Biochemist: The target is the ribosomal processing cysteine protease Prp from Eubacteriaceae, and the binder is an antibody Fv, numbered sequentially along each chain.

Target: MIQINVWEDEEQKIKKFLVKGHAGYGEEGWDIVCSAVSALTIATLNGLTEYVSIPLDIEIEDGYVYCAITTKMSKLQTIQSQAILQTMKLAFENIVDEYGEYVKMDKMKI

Starting design: VH: QVQLQESGAEVMKPGASVKISCKATGYTFTDYDLEWMKQRPGGGLEYIGEIDPEDGKTYYNEKFKGKATFTADTSSNTAYMQLSSLTSEDSAVYYCARDENGAEYWGQGTTLTVSS VL: DIELTQSPATLSVTPGDSVSLSCRASQSITKNLHWYQQKSHEPPRLLIKYATTLESGIPSRFSGSGSGTDFTLSINSVETEDFGMYFCGQWTLDSVTFGGGTKLEIK

Predicted complex (target, then binder):
């Protein structure tokens, strides 16, 4: 089971997220659910660090990715980061809808 | 060219109020937060707070709550900081700055002198 | 609040020397640290953003390093135009704070 936690503020802006566990849909290296979640997670991290160019509090280990925004962001950086993060959240929701036996997502308040 | 033009130097008496302006040119005024900083004689820089010109939302450093009040006029692309109940501790140079990647553009500074 | 401590307070050097300026944060700020130059009667000028990224138009003799709590601004072969004050500043969600500055002066 992959557990996804997304923390939102009062304006529903994403400030941090956690992706942990393994889907168990297929064999290691051939699990399309793990691959889809991993690709979205990595693309999101790269978009925030390389395109928006903000530092992140990141912890990455096997079966564990944590990301938090602790930078006071400009208005432009806020718009850009939320577009990337909300895209990630929507894609995760679609995966949960299709593979809900292997992936779940909880929305948390900050 | 991004430019922030502040109003001229002010000499004020204790207990008065002053309003410092910051006119923005060379960019879309409502796209960026505008920050205010204080620099006392001796060089120490302090963050006073910021305003989002699009909706008027403000944030104030606790030290300056009740001292500073921010407004913005989108028709003139001008931000304002009012300082109230002036004391000699308010004598400083005041800067406005545009907030992107840690204040990339600064106004020229407004010198405020509070003396009896 | 996060305190930034700059050292030394003053550096006296000859043009052509290479120097390093220190900024230490009271707690980890990751790479949320910016370096500014300020000359007399001028506003601060951004040199380095996010500890290591050189701002557009700044000469390549300036560089930044560090992460967490310890940060360094390096100037390779100081030029006469480089003399003045240098500040570090940080923008985290909890606070915006500045160091006390390092004065770079001609020996």
């Amino acid at each position: 089971m992959i557990q996804i936690n997304v923390w939102e503020d009062e304006e529903q802006k994403i400030k941090k997220f956690l992706v942990k566990g393994h889907a168990g849909y297929g064999e290691e290296g051939w699990d399309i659910v793990c691959s889809a979640v991993s690709a979205l997670t990595i693309a999101t991290l790269n978009g925030l660090t390389e395109y928006v160019s903000i530092p992140l509090d990141i912890e990455i280990e096997d079966g564990y990715v944590y990301c938090a925004i602790t930078t006071k962001m400009s208005k432009l950086q806020t718009i850009q980061s939320q577009a990337i993060l909300q895209t990630m959240k929507l894609a995760f929701e679609n995966i949960v809808d299709e593979y809900g036996e292997y992936v779940k997502m909880d929305k948390m308040k900050i | 060219q991004v430019q922030l033009q502040e109003s001229g130097a002010e000499v004020m008496k204790p207990g008065a109020s002053v309003k410092i302006s910051c006119k923005a040119t060379g960019y879309t005024f409502t796209d960026y937060d505008l920050e205010w900083m204080k620099q006392r004689p001796g060089g120490g820089l302090e963050y006073i707070g910021e305003i989002d010109p699009e909706d008027g939302k403000t944030y104030y450093n606790e030290k300056f709550k009740g001292k500073a009040t921010f407004t913005a006029d989108t028709s003139s692309n001008t931000a304002y900081m009012q300082l109230s109940s002036l004391t000699s501790e308010d004598s400083a140079v005041y800067y406005c700055a545009r907030d992107e990647n840690g204040a990339e553009y600064w106004g020229q500074g407004t010198t405020l002198t509070v003396s009896s | 609040d996060i305190e930034l401590t700059q050292s030394p307070a003053t550096l006296s050097v000859t043009p052509g020397d290479s120097v390093s300026l220190s900024c230490r944060a009271s707690q980890s700020i990751t790479k949320n640290l910016h370096w500014y130059q300020q000359k007399s009667h001028e506003p601060p000028r951004l040199l380095i953003k996010y500890a290591t990224t050189l701002e557009s138009g700044i000469p390549s003799r300036f560089s930044g390093s560090g992460s967490g709590t310890d940060f360094t601004l390096s100037i390779n072969s100081v030029e006469t135009e480089d003399f003045g004050m240098y500040f570090c500043g940080q923008w985290t969600l909890d606070s915006v704070t500045f160091g006390g500055g390092t004065k770079l002066e001609i020996k």

How does the antibody sit?

Structural biologist: It straddles the target's T70 to S74 loop and the helix that follows. Heavy E35, E50 and D99 form salt bridges with target K72, heavy D52 and E54 with K75, and heavy K57 with E11. The light chain covers target P55, T70 and T71 and reaches K72 and Q77. All structures and binding effects here are computed estimates that only experiments could confirm.

Biochemist: What does light T30N do, in CDR-L1?

Structural biologist: It is predicted to be beneficial and becomes the best design so far. Threonine only grazes target P55 and D57, whereas asparagine hydrogen-bonds to D57 and the L56 backbone. Its amide probably reaches polar groups that threonine cannot.

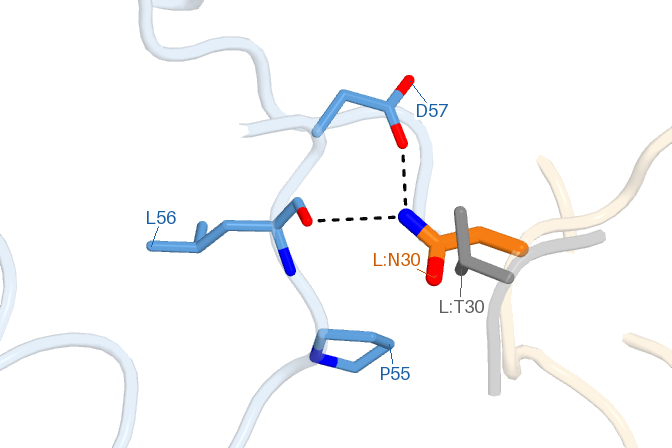
Light T30N near target P55, L56 and D57, with the old side chain gray, the new one orange and target residues blue. Each close-up shows one of several predicted models, with close polar atoms joined by dashes; some don't hold up in repeat predictions, and the text doesn't count them.

Biochemist: And adding heavy D33Y, in CDR-H1?

Structural biologist: The calculation favors it, so it is carried forward too. Aspartate hardly meets target K75, while tyrosine lies against S74 and K75. The ring's packing seems to outweigh a lost backbone hydrogen bond between heavy E100 and S74.

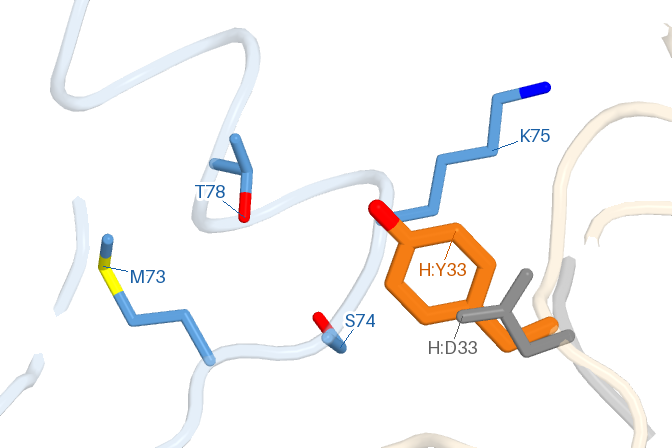
Heavy D33Y beside target M73, S74 and K75.

Biochemist: What about light N32S/L93E, in CDR-L1 and CDR-L3?

Structural biologist: The pair is predicted to be neutral and is not kept. Serine preserves the hydrogen bond to target T71, and glutamate keeps the backbone bond to T70 while adding a salt bridge to K15. Both give up packing against T71, so gains and losses may cancel.

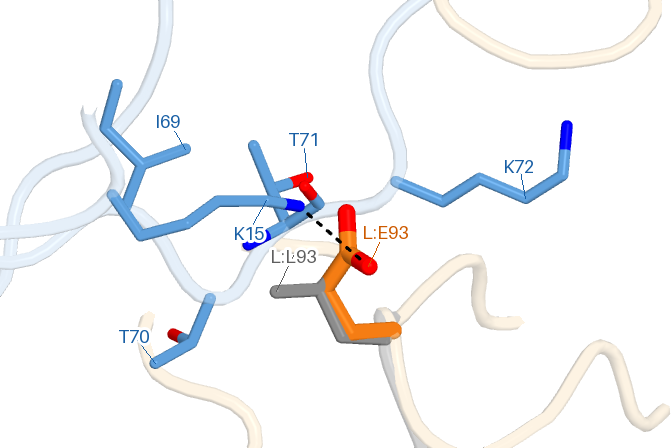
Light L93E with target K15, T70 and T71.

Biochemist: How does light W91A fare, in CDR-L3?

Structural biologist: It is neutral in the calculation, so tryptophan stays. Alanine still touches target K72 and keeps the hydrogen bond between their backbones. That suggests the main chain matters more here than the large ring.

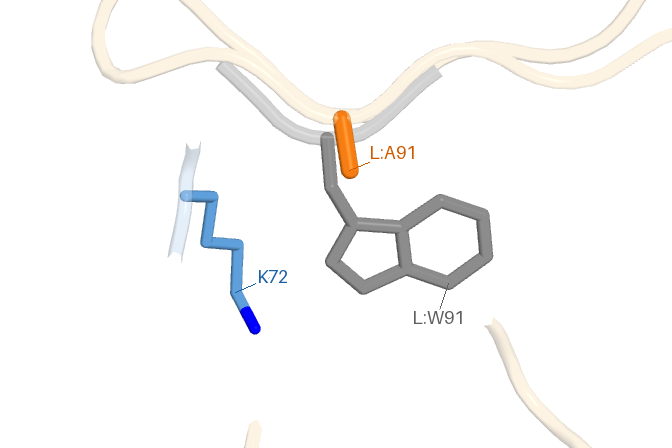
Light W91A next to target K72.

Biochemist: And light Y50F, in CDR-L2?

Structural biologist: That is predicted to be deleterious. Phenylalanine still rests against target P55 and also meets T71, but without the hydroxyl it loses tyrosine's hydrogen bond to Q77, the likely cost.

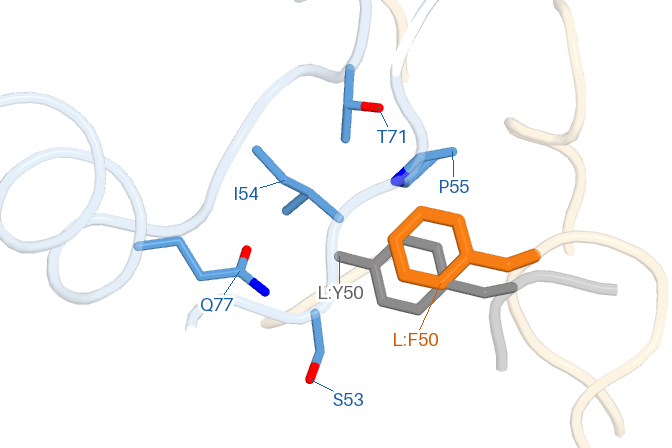
Light Y50F among target P55, T71 and Q77.

Biochemist: What happens with heavy D52G, in CDR-H2?

Structural biologist: The calculation disfavors it. Aspartate both lies against target K75 and pairs with its charge, while glycine makes no lasting contact. Nearby heavy E54 apparently cannot compensate.

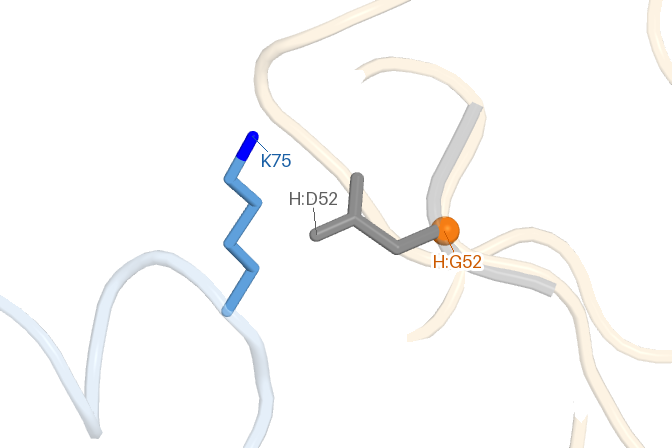
Heavy D52G near target K75.

Biochemist: What about the charge reversal heavy E100K, in CDR-H3?

Structural biologist: The predicted effect is neutral, and it is not adopted. Glutamate only brushes target S74 and L76, and the lysine variant makes a backbone hydrogen bond to S74. Neither forms a salt bridge, which may explain the indifference to charge.

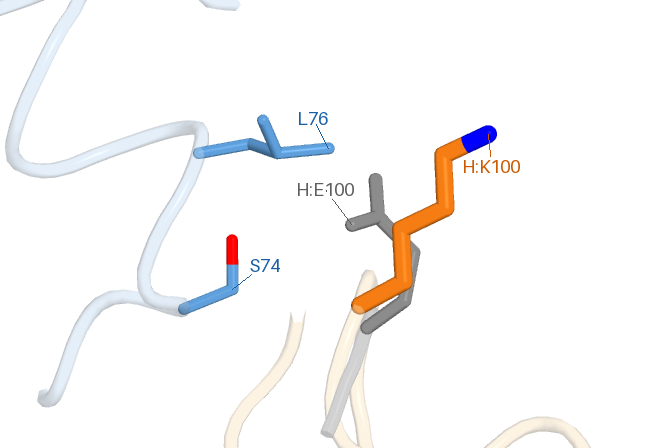
Heavy E100K beside target S74 and L76.

Biochemist: And light N32T?

Structural biologist: It is disfavored by the calculation. Threonine stays against target T71 but loses the hydrogen bond that asparagine and serine both make. Its branched side chain may hold the hydroxyl at an unsuitable angle.

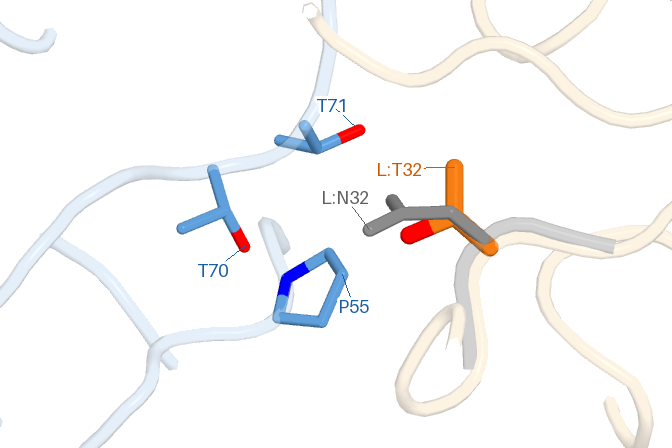
Light N32T with target P55, T70 and T71.

Biochemist: How does light Y50I compare with the best design so far?

Structural biologist: It is predicted to be strongly deleterious. Isoleucine keeps contact with target P55 but cannot bond to Q77. The penalty is larger than with phenylalanine, suggesting that a flat aromatic ring suits the proline better than a branched chain does.

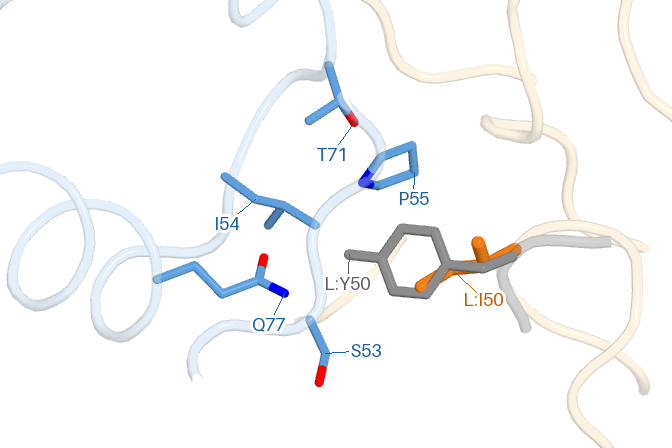
Light Y50I among target P55, T71 and Q77.

Biochemist: What about light N30S/Y50R?

Structural biologist: The calculation strongly disfavors the pair. Serine loses asparagine's hold on target P55, L56 and D57. Arginine gives up tyrosine's contacts with P55 and Q77 and merely skims S53. Both positions lose their partners, so the cost cannot be assigned to either alone.

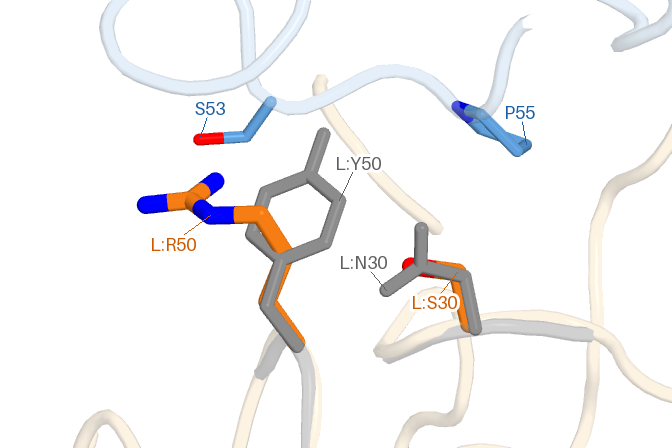
Light N30S/Y50R near target S53 and P55, with the old binder laid onto the new pose.

Biochemist: And heavy D52K?

Structural biologist: Its predicted effect is strongly deleterious. The variant has no reliable docked arrangement, so its contacts cannot be read. Aspartate pairs with target K75, and a lysine there would plausibly turn attraction into repulsion.

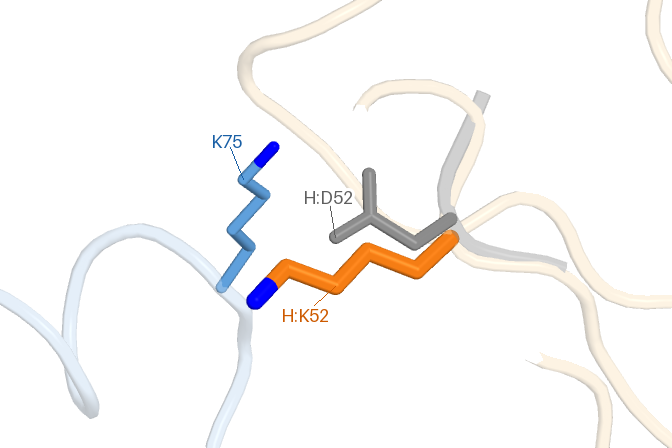
Heavy D52K near target K75, with the variant laid onto the earlier design's pose.

Biochemist: What does heavy Y33D/light N30I give?

Structural biologist: A design the calculation strongly disfavors. Aspartate loses the ring's packing against target S74 and K75, only grazing K72 and K75. Isoleucine touches D57 but cannot hydrogen-bond to it or to the L56 backbone. Both earlier gains are undone, and each loss probably contributes.

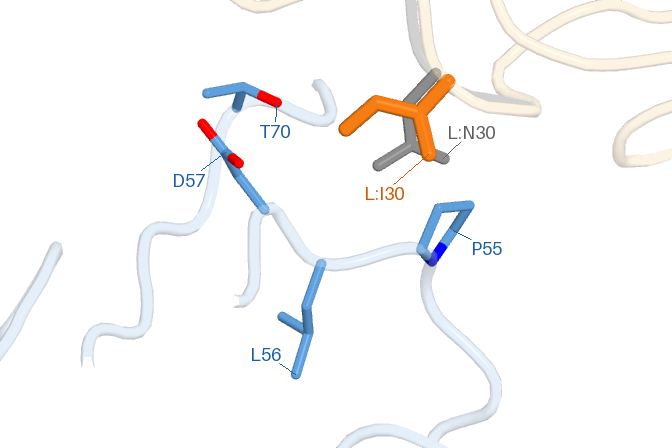
Light N30I beside target P55, L56 and D57.

Biochemist: And light L93Q?

Structural biologist: It is predicted to be neutral, so leucine remains. Glutamine keeps the backbone bond to target T70 and the packing against T70 and T71, and adds a hydrogen bond to the T71 backbone. The contacts don't explain why that brings no gain.

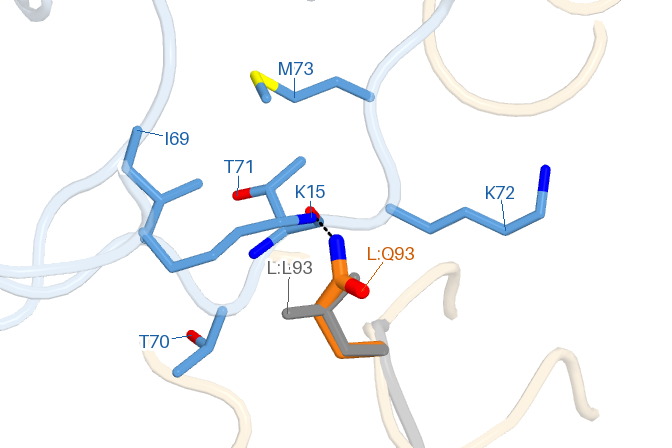
Light L93Q with target T70, T71 and K72.

Biochemist: How about light N32L?

Structural biologist: The calculation finds it strongly deleterious. Leucine touches target P55, T70 and T71 but cannot hydrogen-bond to T71. Light N30 also loses its bond to the L56 backbone, and light Y50 its bond to Q77, so leucine seems to disturb its neighbors.

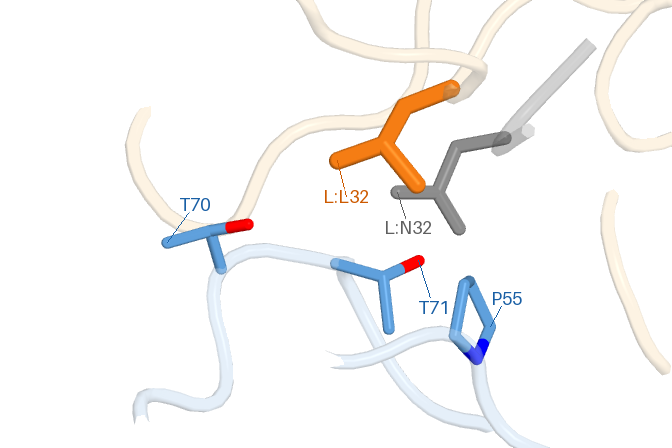
Light N32L among target P55, T70 and T71.

Biochemist: And light N32V/W91F?

Structural biologist: Together they are strongly disfavored by the calculation. Valine meets target P55 and T71 without asparagine's hydrogen bond, while phenylalanine retains tryptophan's contacts with K72. The earlier designs make valine the likelier cause, though this one doesn't isolate it. Heavy E35 regains its salt bridge to K72, as in several neutral and disfavored designs, so that bridge is a poor guide.

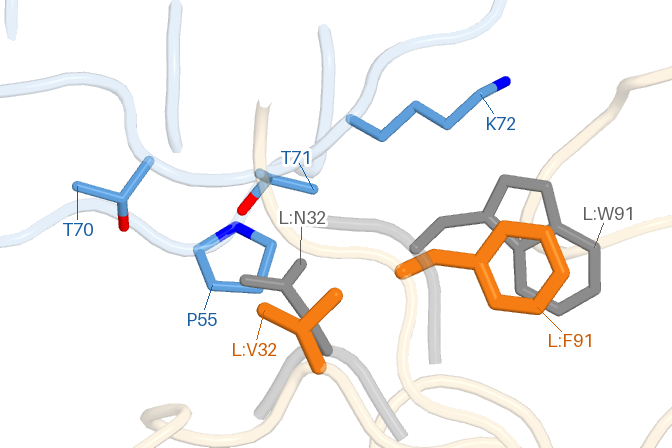
Light N32V/W91F with target P55, T71 and K72.

Biochemist: What about heavy A103G, in CDR-H3, with light L93D?

Structural biologist: The combination is predicted to be beneficial and becomes the best design so far. Neither alanine nor glycine holds a contact with the target. Aspartate keeps leucine's backbone bond and packing with target T70 but loses T71. Meanwhile heavy D99 gains a hydrogen bond to the K75 backbone. Glycine may let CDR-H3 settle differently, but neither mutation can be credited alone.

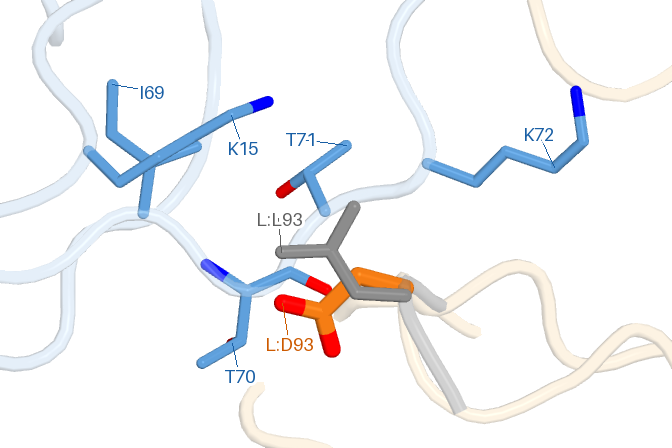
Light L93D near target K15, T70 and T71.

Biochemist: On that background, what does light Y50K do?

Structural biologist: It is predicted to be strongly deleterious. Lysine still touches target P55 and hydrogen-bonds to the S53 backbone, but the bond to Q77 disappears and light K31 loses contact with P55. A flexible chain seems a poor substitute for the ring and its hydroxyl.

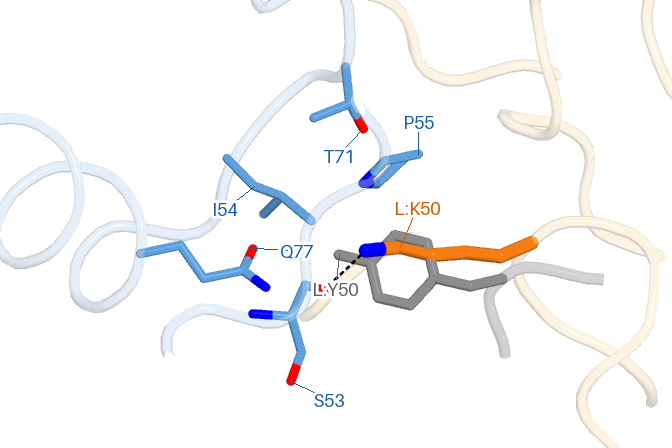
Light Y50K with target S53, P55 and Q77.

Biochemist: And heavy D31P/Y32F, in CDR-H1?

Structural biologist: The calculation rates the pair neutral, and it is not kept. Both positions only skim target K75 before and after, so there is probably little to gain or lose.

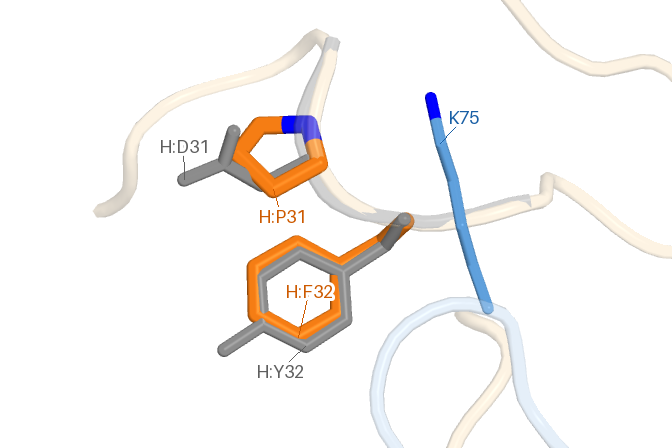
Heavy D31P/Y32F near target K75.

Biochemist: Which design is best overall?

Structural biologist: The one with heavy D33Y/A103G and light T30N/L93D. It is strongly favored over the start by the calculation, and its interface is predicted with confidence.

Final design: VH: QVQLQESGAEVMKPGASVKISCKATGYTFTDYYLEWMKQRPGGGLEYIGEIDPEDGKTYYNEKFKGKATFTADTSSNTAYMQLSSLTSEDSAVYYCARDENGGEYWGQGTTLTVSS VL: DIELTQSPATLSVTPGDSVSLSCRASQSINKNLHWYQQKSHEPPRLLIKYATTLESGIPSRFSGSGSGTDFTLSINSVETEDFGMYFCGQWTDDSVTFGGGTKLEIK

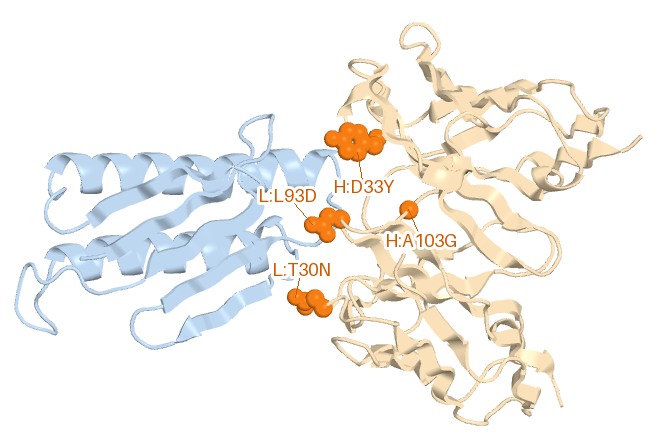
The whole final complex, with the target pale blue, the binder pale orange and the side chains that differ from the start as orange spheres.

Biochemist: So what does this target want from a binder?

Structural biologist: The predictions favor acidic residues around its lysines, with heavy D52 and E54 at target K75 and heavy E50 at K72, although only D52 is probed by mutation. They favor tyrosine at heavy 33, against S74 and K75, and at light 50, where the ring covers P55 and the hydroxyl reaches Q77. Asparagine suits light 30, bonding to L56 and D57, and light 32, bonding to T71.

Light 91 and 93 grip the backbone of the T70 to K72 stretch and appear more tolerant of side-chain changes, as do the peripheral heavy 31, 32 and 100. Light D93 and heavy G103 are supported only as a pair. The predictions argue against removing or reversing the charge at heavy 52, replacing the tyrosine at light 50, or trading the hydrogen bonds at light 30 and 32 for hydrophobic contact.